# Shaping a nanobody around a helical histidine

A histidine on one of the target's helices sits where a nanobody's CDR1, CDR3 and framework meet. The target is a tautomerase cis-CaaD-like domain-containing protein from Gammaproteobacteria.

Target: MPLYNVSTPGAVEMSKRQPLSKLIMDTHCCLTSAPESLVNVLFNQNIPLKKGIVIHLQANVRKGRTSDINDRLSLEMQNNIAHFFGIDASGVSVSLFEVPASWVMEGGELLPEPGEEASCEWLQKDLKECEDEKKHAALETMT

Starting nanobody: DVQLVESGGGLVQPGGSLRLSCAASESIAGAIFMAWYRQGPGEQRELVAVIFRKGEAFYADSVKGRFTISRDNAKNMVYLLMSNLRPEDTAVYYCNRASGGPWGQGTQVTVSS

Modelled complex:
Amino acid sequence: MPLYNVSTPGAVEMSKRQPLSKLIMDTHCCLTSAPESLVNVLFNQNIPLKKGIVIHLQANVRKGRTSDINDRLSLEMQNNIAHFFGIDASGVSVSLFEVPASWVMEGGELLPEPGEEASCEWLQKDLKECEDEKKHAALETMT
Amino acid sequence: DVQLVESGGGLVQPGGSLRLSCAASESIAGAIFMAWYRQGPGEQRELVAVIFRKGEAFYADSVKGRFTISRDNAKNMVYLLMSNLRPEDTAVYYCNRASGGPWGQGTQVTVSS
Repeated sequence: MPLYNVSTPGAVEMSKRQPLSKLIMDTHCCLTSAPESLVNVLFNQNIPLKKGIVIHLQANVRKGRTSDINDRLSLEMQNNIAHFFGIDASGVSVSLFEVPASWVMEGGELLPEPGEEASCEWLQKDLKECEDEKKHAALETMT
Repeated sequence: DVQLVESGGGLVQPGGSLRLSCAASESIAGAIFMAWYRQGPGEQRELVAVIFRKGEAFYADSVKGRFTISRDNAKNMVYLLMSNLRPEDTAVYYCNRASGGPWGQGTQVTVSS
């Protein structure tokens, strides 16, 4: 967890699935400090979408972050995915659903609540790697 | 806003090579990805290559093995080395980044005998 469902009317080309999933992972980890190893991306093809929408992202994320962080996550996902495909942002839709961390198991381990990651030994390795990515130019945008 | 200026395009014969450059007005070190796109006449802009902060690079199937994207964060430059060029590679080439702003003017690549 998180779990990202990517839905498209056709198929995302095999050569684009890996870089797209890395983009989603990096966007999530840099905004939320989540470990990269916990981010899952699922591709669903042959999904009818609303006219004008070519890709839909369902973001299933842990409950407990602020609405500001969740709004930024949705906006950054929309913009990054649109730029990745070279399309207008209106062609990408994002829906976000919050799930309590206590309702999610990862590899048989209970997820910590947001902000409690420091006391979770199996997460500490990936948090260090994500801090390097958190320094990217996304901080250039004012909040 | 970060401004991106593409250069290095031109007229080449099939089988030739070109190196495109993308100069950024501000640091690119924090950008999740930098990418090259191309747009042919009457076509939609398509992704050609992408490079992530740690240097992982990915390519469209049509250019894999012929093109190489690279990133020099110290110089705020992104490059696209194009080898074994084909007539179907003829397009205006653009660079952009994650959370990027408006598209630049691009640089024209024309592959013709």

That histidine is His83, and the nanobody also covers the target helix bearing Pro19, Lys22 and Leu23. Numbering is sequential along each chain, and mutations are always the nanobody's. Every structure and outcome here is computed, not measured.

## Candidate 1

Is Gly30Tyr/Ala31Asn/Ala98Leu/Gly100Gln a downgrade from the starting design? In CDR1, Gly30 and Ala31 lack steady contacts. In CDR3, Ala98 grazes target Asn80 and Gly100's backbone hydrogen-bonds to target His83.

Prediction: Yes, a steep downgrade. No reliable binding arrangement emerges. Every side chain grows, so crowding is plausible.

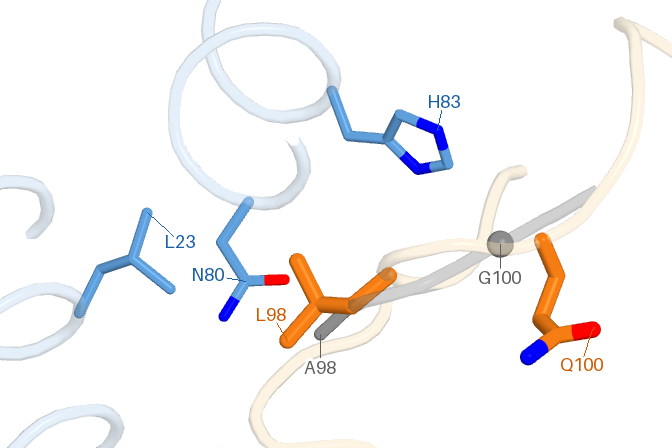
Ala98Leu and Gly100Gln near Leu23, Asn80 and His83, with old side chains gray, new ones orange and target residues blue. The close-ups each come from a single predicted structure, whose polar contacts are dashed; a bond that most other predictions lack is treated as absent in the text.

## Candidate 2

Which way, if any, does Ser99Gly/Gly100Ser move binding? Ser99 hydrogen-bonds to target Glu76 and Asn80, while Gly100 holds target His83.

Prediction: It stays about put, and the lead stands. Gly99 keeps only the backbone bond to Asn80, Ser100 merely brushes His83, and nanobody Phe33 gains contact with Asn80. Losses and gains may cancel.

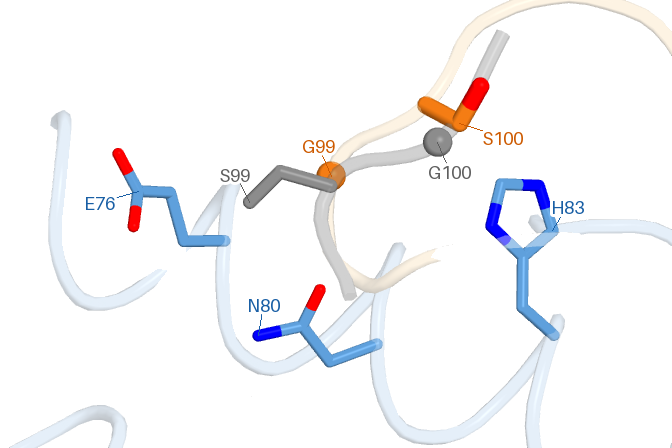
Ser99Gly and Gly100Ser with target Glu76, Asn80 and His83.

## Candidate 3

Does Phe33Tyr/Arg53Gln/Lys54Arg make a better binder? Phe33 in CDR1 rests against target Leu23, His83 and Phe84. In CDR2, Arg53 and Lys54 skim target Cys30 and Glu36, respectively.

Prediction: No, a worse one. Tyr33 hydrogen-bonds to the target backbone at Asn80 and Phe84 but loses its His83 packing. Gln53 has no lasting contact, and Arg54 still skims Glu36. Burying a hydroxyl may cost more than its bonds repay.

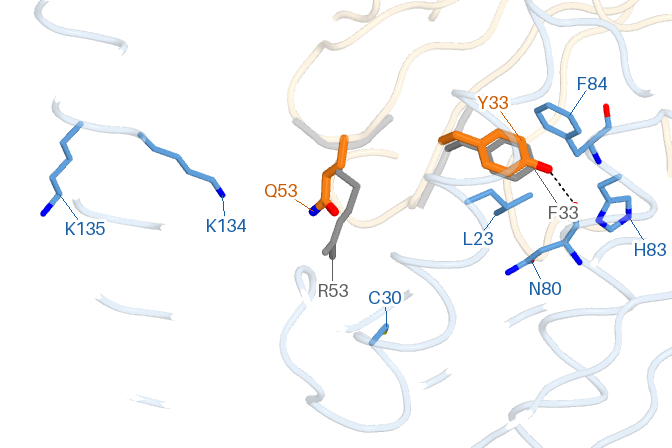
Phe33Tyr and Arg53Gln with target Leu23, Cys30, Asn80, His83 and Phe84.

## Candidate 4

Would you back Ala98Leu/Gly100Tyr over the current lead? These small CDR3 residues lie beside target Asn80 and His83.

Prediction: It is a far poorer binder, with no dependable placement. Enlarging both positions again suggests that this loop has little room against the helix.

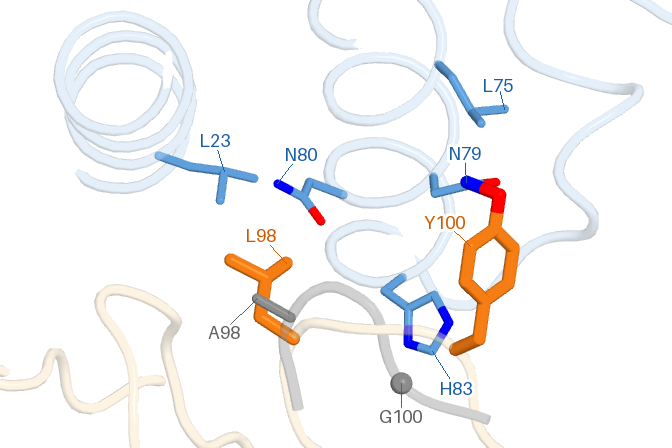
Ala98Leu and Gly100Tyr near target Asn79, Asn80 and His83.

## Candidate 5

What does Gly30Leu/Ala31Pro/Phe52Leu/Phe58Met do to complex formation? Gly30 and Ala31 have no regular partners. In CDR2, Phe52 covers target Pro19, Lys22 and Leu23, and Phe58 covers target Gln18 and Pro19.

Prediction: It is strongly disfavoured, and the modelled arrangement becomes uncertain. Aliphatic chains may fit Pro19 less well than flat rings do, though proline could also distort CDR1.

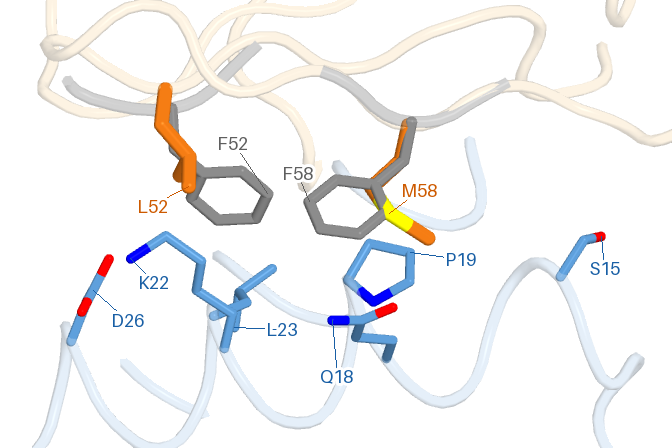
Phe52Leu and Phe58Met, laid onto the earlier design's pose, near target Gln18, Pro19, Lys22 and Leu23.

## Candidate 6

Should we count Gly30Val/Val50Ile/Phe58Glu as a downgrade? Gly30 lacks a steady partner, Val50 in CDR2 grazes target Pro19 and Phe84, and Phe58 lies on target Gln18 and Pro19.

Prediction: Yes, a large one, without a trustworthy complex. A carboxylate is probably a poor substitute for a ring against proline, although the other mutations may contribute.

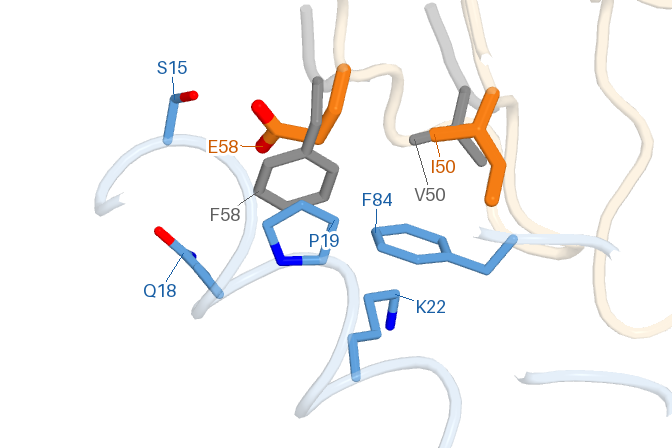
Phe58Glu and Val50Ile near target Gln18, Pro19 and Phe84.

## Candidate 7

In what direction does Ala29Ser/Arg53Ser/Ala98Ser take binding? Ala29 in CDR1 makes no steady contact, while Arg53 and Ala98 brush target Cys30 and Asn80, respectively.

Prediction: Upward, and this becomes the lead. Ser53 hydrogen-bonds to target Glu133, Ser29 grazes target His136, and Ser98 still brushes Asn80. A short polar residue at 53 may let this target loop approach, though the serines are not tested separately.

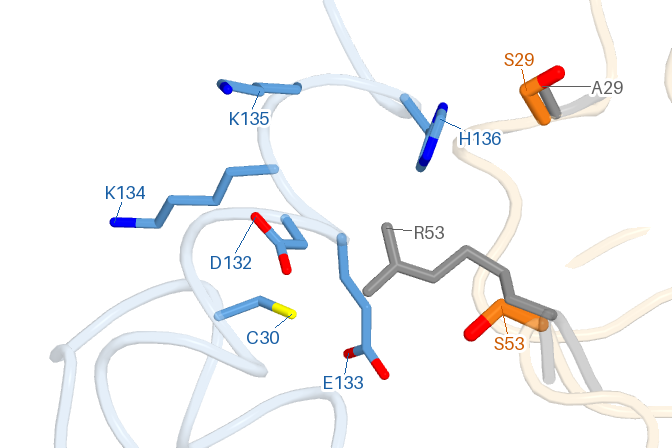
Arg53Ser and Ala29Ser with target Cys30, Glu133, Lys135 and His136.

## Candidate 8

Is binding improved by Gly30Met/Phe33Val/Gly100Ser? Gly30 now skims target His136, Phe33 spans target Leu23, His83 and Phe84, and Gly100 bonds to His83.

Prediction: No, it is much worse, and no convincing fit appears. Valine is probably too short to fill the ring's place between the helices.

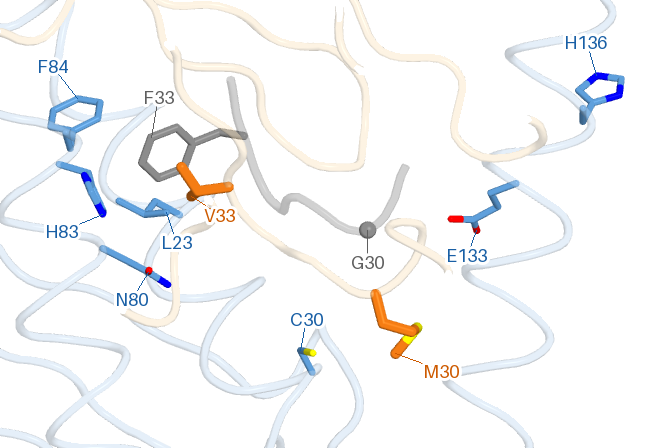
Phe33Val and Gly30Met near target Leu23, His83, Phe84 and His136.

## Candidate 9

Suppose a supervisor asks: does Glu56Ser/Gly100Ser beat the current lead? Glu56 in CDR2 forms a salt bridge with target Lys22, and Gly100 has its backbone bond to target His83.

Prediction: No, it binds far more poorly. Both serines lie against the same partners, but the salt bridge and hydrogen bond are gone. Since candidate 2 tolerates Ser100, the lost charge pair is the likelier cause, though there Ser100 has Gly99 beside it.

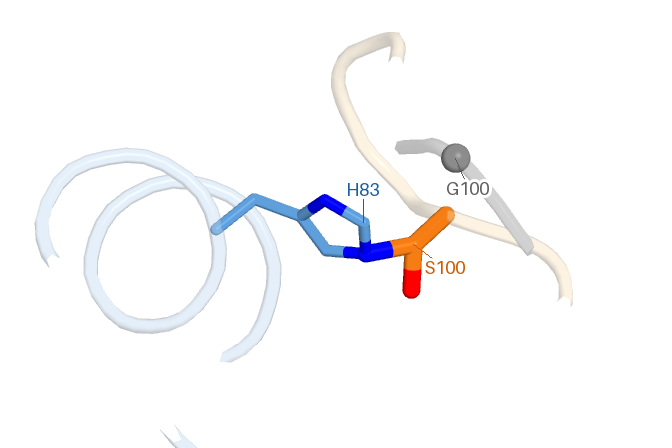
Gly100Ser beside target His83.

## Candidate 10

How does complex formation respond to Met34Asn/Lys54Asn? Met34 in CDR1 has no steady target contact, while Lys54 now forms salt bridges with target Glu36 and Glu129.

Prediction: It is favoured, giving a new lead. Asn34 stays out of contact, Asn54 only grazes target Lys22, and nanobody Phe33 adds packing against target Asn80. With salt bridges lost, the contacts hardly explain the gain; Asn34 might subtly reposition its neighbour.

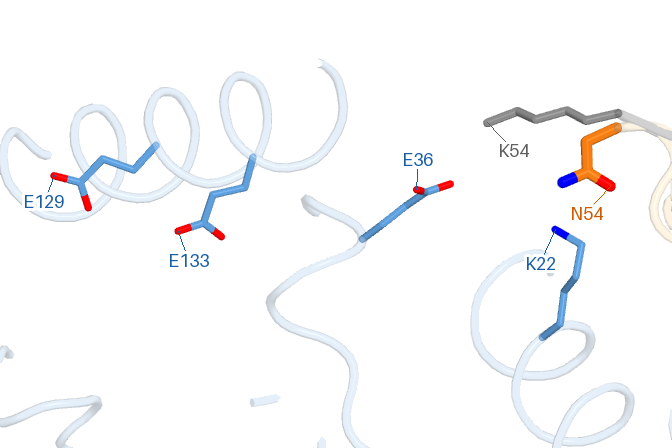
Lys54Asn with target Lys22, Glu36, Glu129 and Glu133.

## Candidate 11

Is Phe33Val/Asn54Tyr/Arg97Ser/Gly100Pro a step down? Phe33 nestles among target Leu23, Asn80, His83 and Phe84, and Asn54 skims target Lys22. In CDR3, Arg97 brushes His83 and Gly100 bonds to it.

Prediction: Yes, a long step down, with no credible docking. Valine again removes the central ring, and proline lacks a backbone NH and stiffens the loop. Either could be responsible.

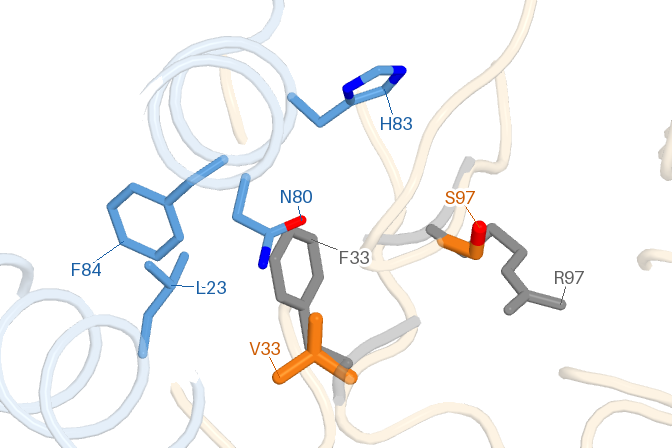
Phe33Val and Arg97Ser, laid onto the earlier design's pose, near target Leu23, Asn80, His83 and Phe84.

## Candidate 12

Where does Ala31Asn/Asn54Lys/Ser99Gly/Gly100Ser send binding? Ala31 lacks a partner, Asn54 grazes target Lys22, Ser99 hydrogen-bonds to target Glu76 and Asn80, and Gly100 to target His83.

Prediction: Upward, and the lead passes to this candidate. The nanobody backbone at Arg97, Gly99 and Gly101 now bonds to His83, with Gly99 also holding Asn80. Lys54 lies against target Glu133, and Asn31 remains free. CDR3 seems to wrap the histidine better, but the same glycine–serine swap is neutral in candidate 2, so context probably matters.

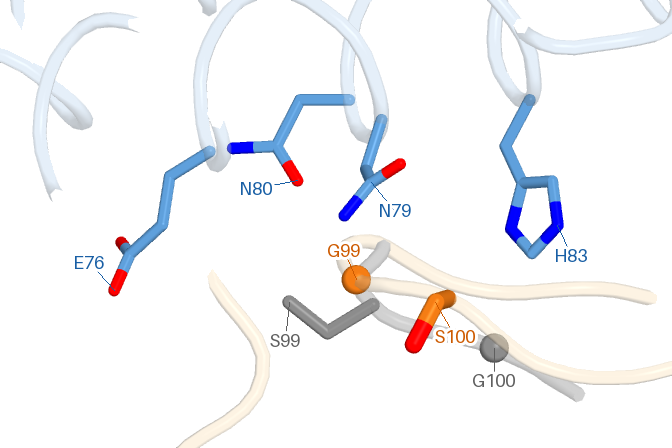
Ser99Gly and Gly100Ser with target Glu76, Asn79, Asn80 and His83.

## Candidate 13

Do we get a better binder from Ile32Gln/Ser53Arg/Gly99Ala? Ile32 in CDR1 rests on target Asp26 and Thr27, Ser53 now hydrogen-bonds to target Lys135, and Gly99 to target Asn80 and His83.

Prediction: No, a much worse one. Gln32 shifts to target Leu23 and Asn80, Arg53 loses steady contact, and nanobody Asp61 nears the like-charged target Glu13. Ser100 gains a backbone bond to His83, but those from positions 97, 99 and 101 vanish. Even a methyl group at 99 may disturb the turn.

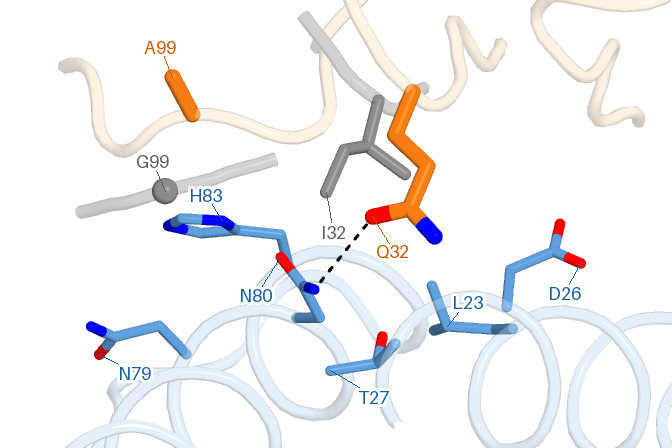
Ile32Gln and Gly99Ala with target Leu23, Asp26, Thr27, Asn80 and His83.

## Candidate 14

Is Phe33Tyr/Phe58Ile/Gly99Glu/Ser100Gly the stronger binder or the weaker? Phe33 and Gly99 both engage target Asn80 and His83, Phe58 covers target Gln18 and Pro19, and Ser100 brushes target Asn79 and His83.

Prediction: Far weaker, with no reliable position on the target. Both aromatic contacts and the glycine turn change together, so blame cannot be divided.

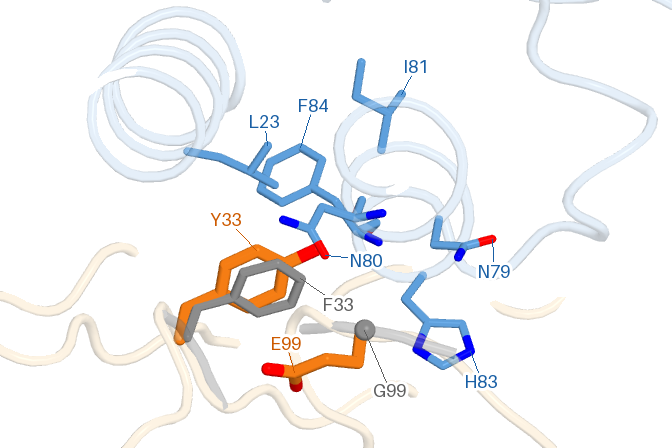
Phe33Tyr and Gly99Glu, laid onto the earlier design's pose, near target Leu23, Asn80, His83 and Phe84.

## Candidate 15

What effect does Ser53Arg/Ser100Gly have on complex formation? Ser53 bonds to target Lys135, while Ser100 lightly touches target Asn79 and His83.

Prediction: It is strongly disfavoured. Arg53 only skims target Cys30. Gly100 regains its His83 bond, but those from Arg97, Gly99 and Gly101 disappear. Ser100 may help shape the loop, though candidate 13 also carries Arg53 and loses the same bonds.

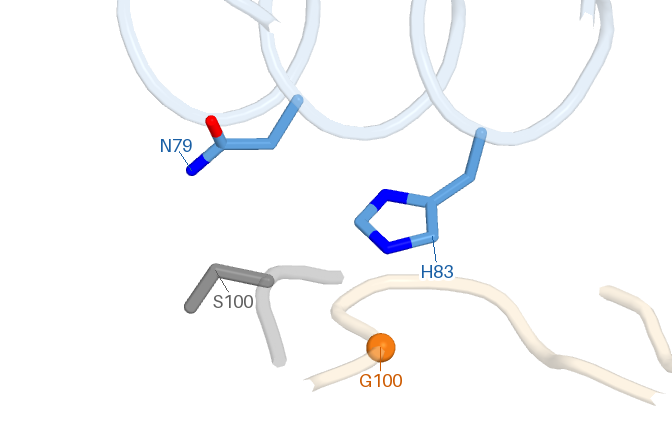
Ser100Gly with target Asn79 and His83.

## What does this target want?

The best design is candidate 12, predicted to bind far better than the start, with a confidently modelled interface. It carries Ala29Ser/Ala31Asn/Met34Asn/Arg53Ser/Ala98Ser/Ser99Gly/Gly100Ser.

Final nanobody: DVQLVESGGGLVQPGGSLRLSCAASESISGNIFNAWYRQGPGEQRELVAVIFSKGEAFYADSVKGRFTISRDNAKNMVYLLMSNLRPEDTAVYYCNRSGSGPWGQGTQVTVSS

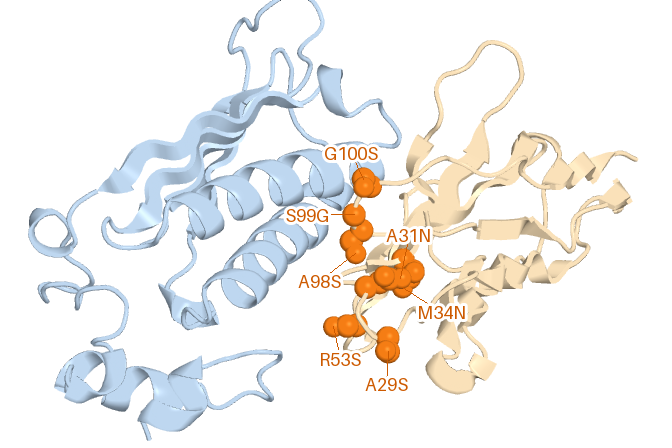
The whole final complex, target pale blue and nanobody pale orange, with side chains that differ from the start as orange spheres.

The predictions favour a compact CDR3, with Gly99 and Ser100, whose backbone bonds to target His83 and Asn80. They favour Phe33 between target Leu23 and Phe84, Phe52 and Phe58 over target Pro19, Ile32 against target Asp26 and Thr27, acidic Glu56 at target Lys22, and small, polar Ser53 by the target's Glu133–Lys135 loop. Framework Tyr37, Leu47 and Trp103, never varied, complete the patch around target His83, Phe84 and Gly86.

They argue against bulk at nanobody positions 98–100, replacing the phenylalanines, removing Glu56's charge and restoring Arg53. Because the mutations come in groups, each of these preferences remains an inference.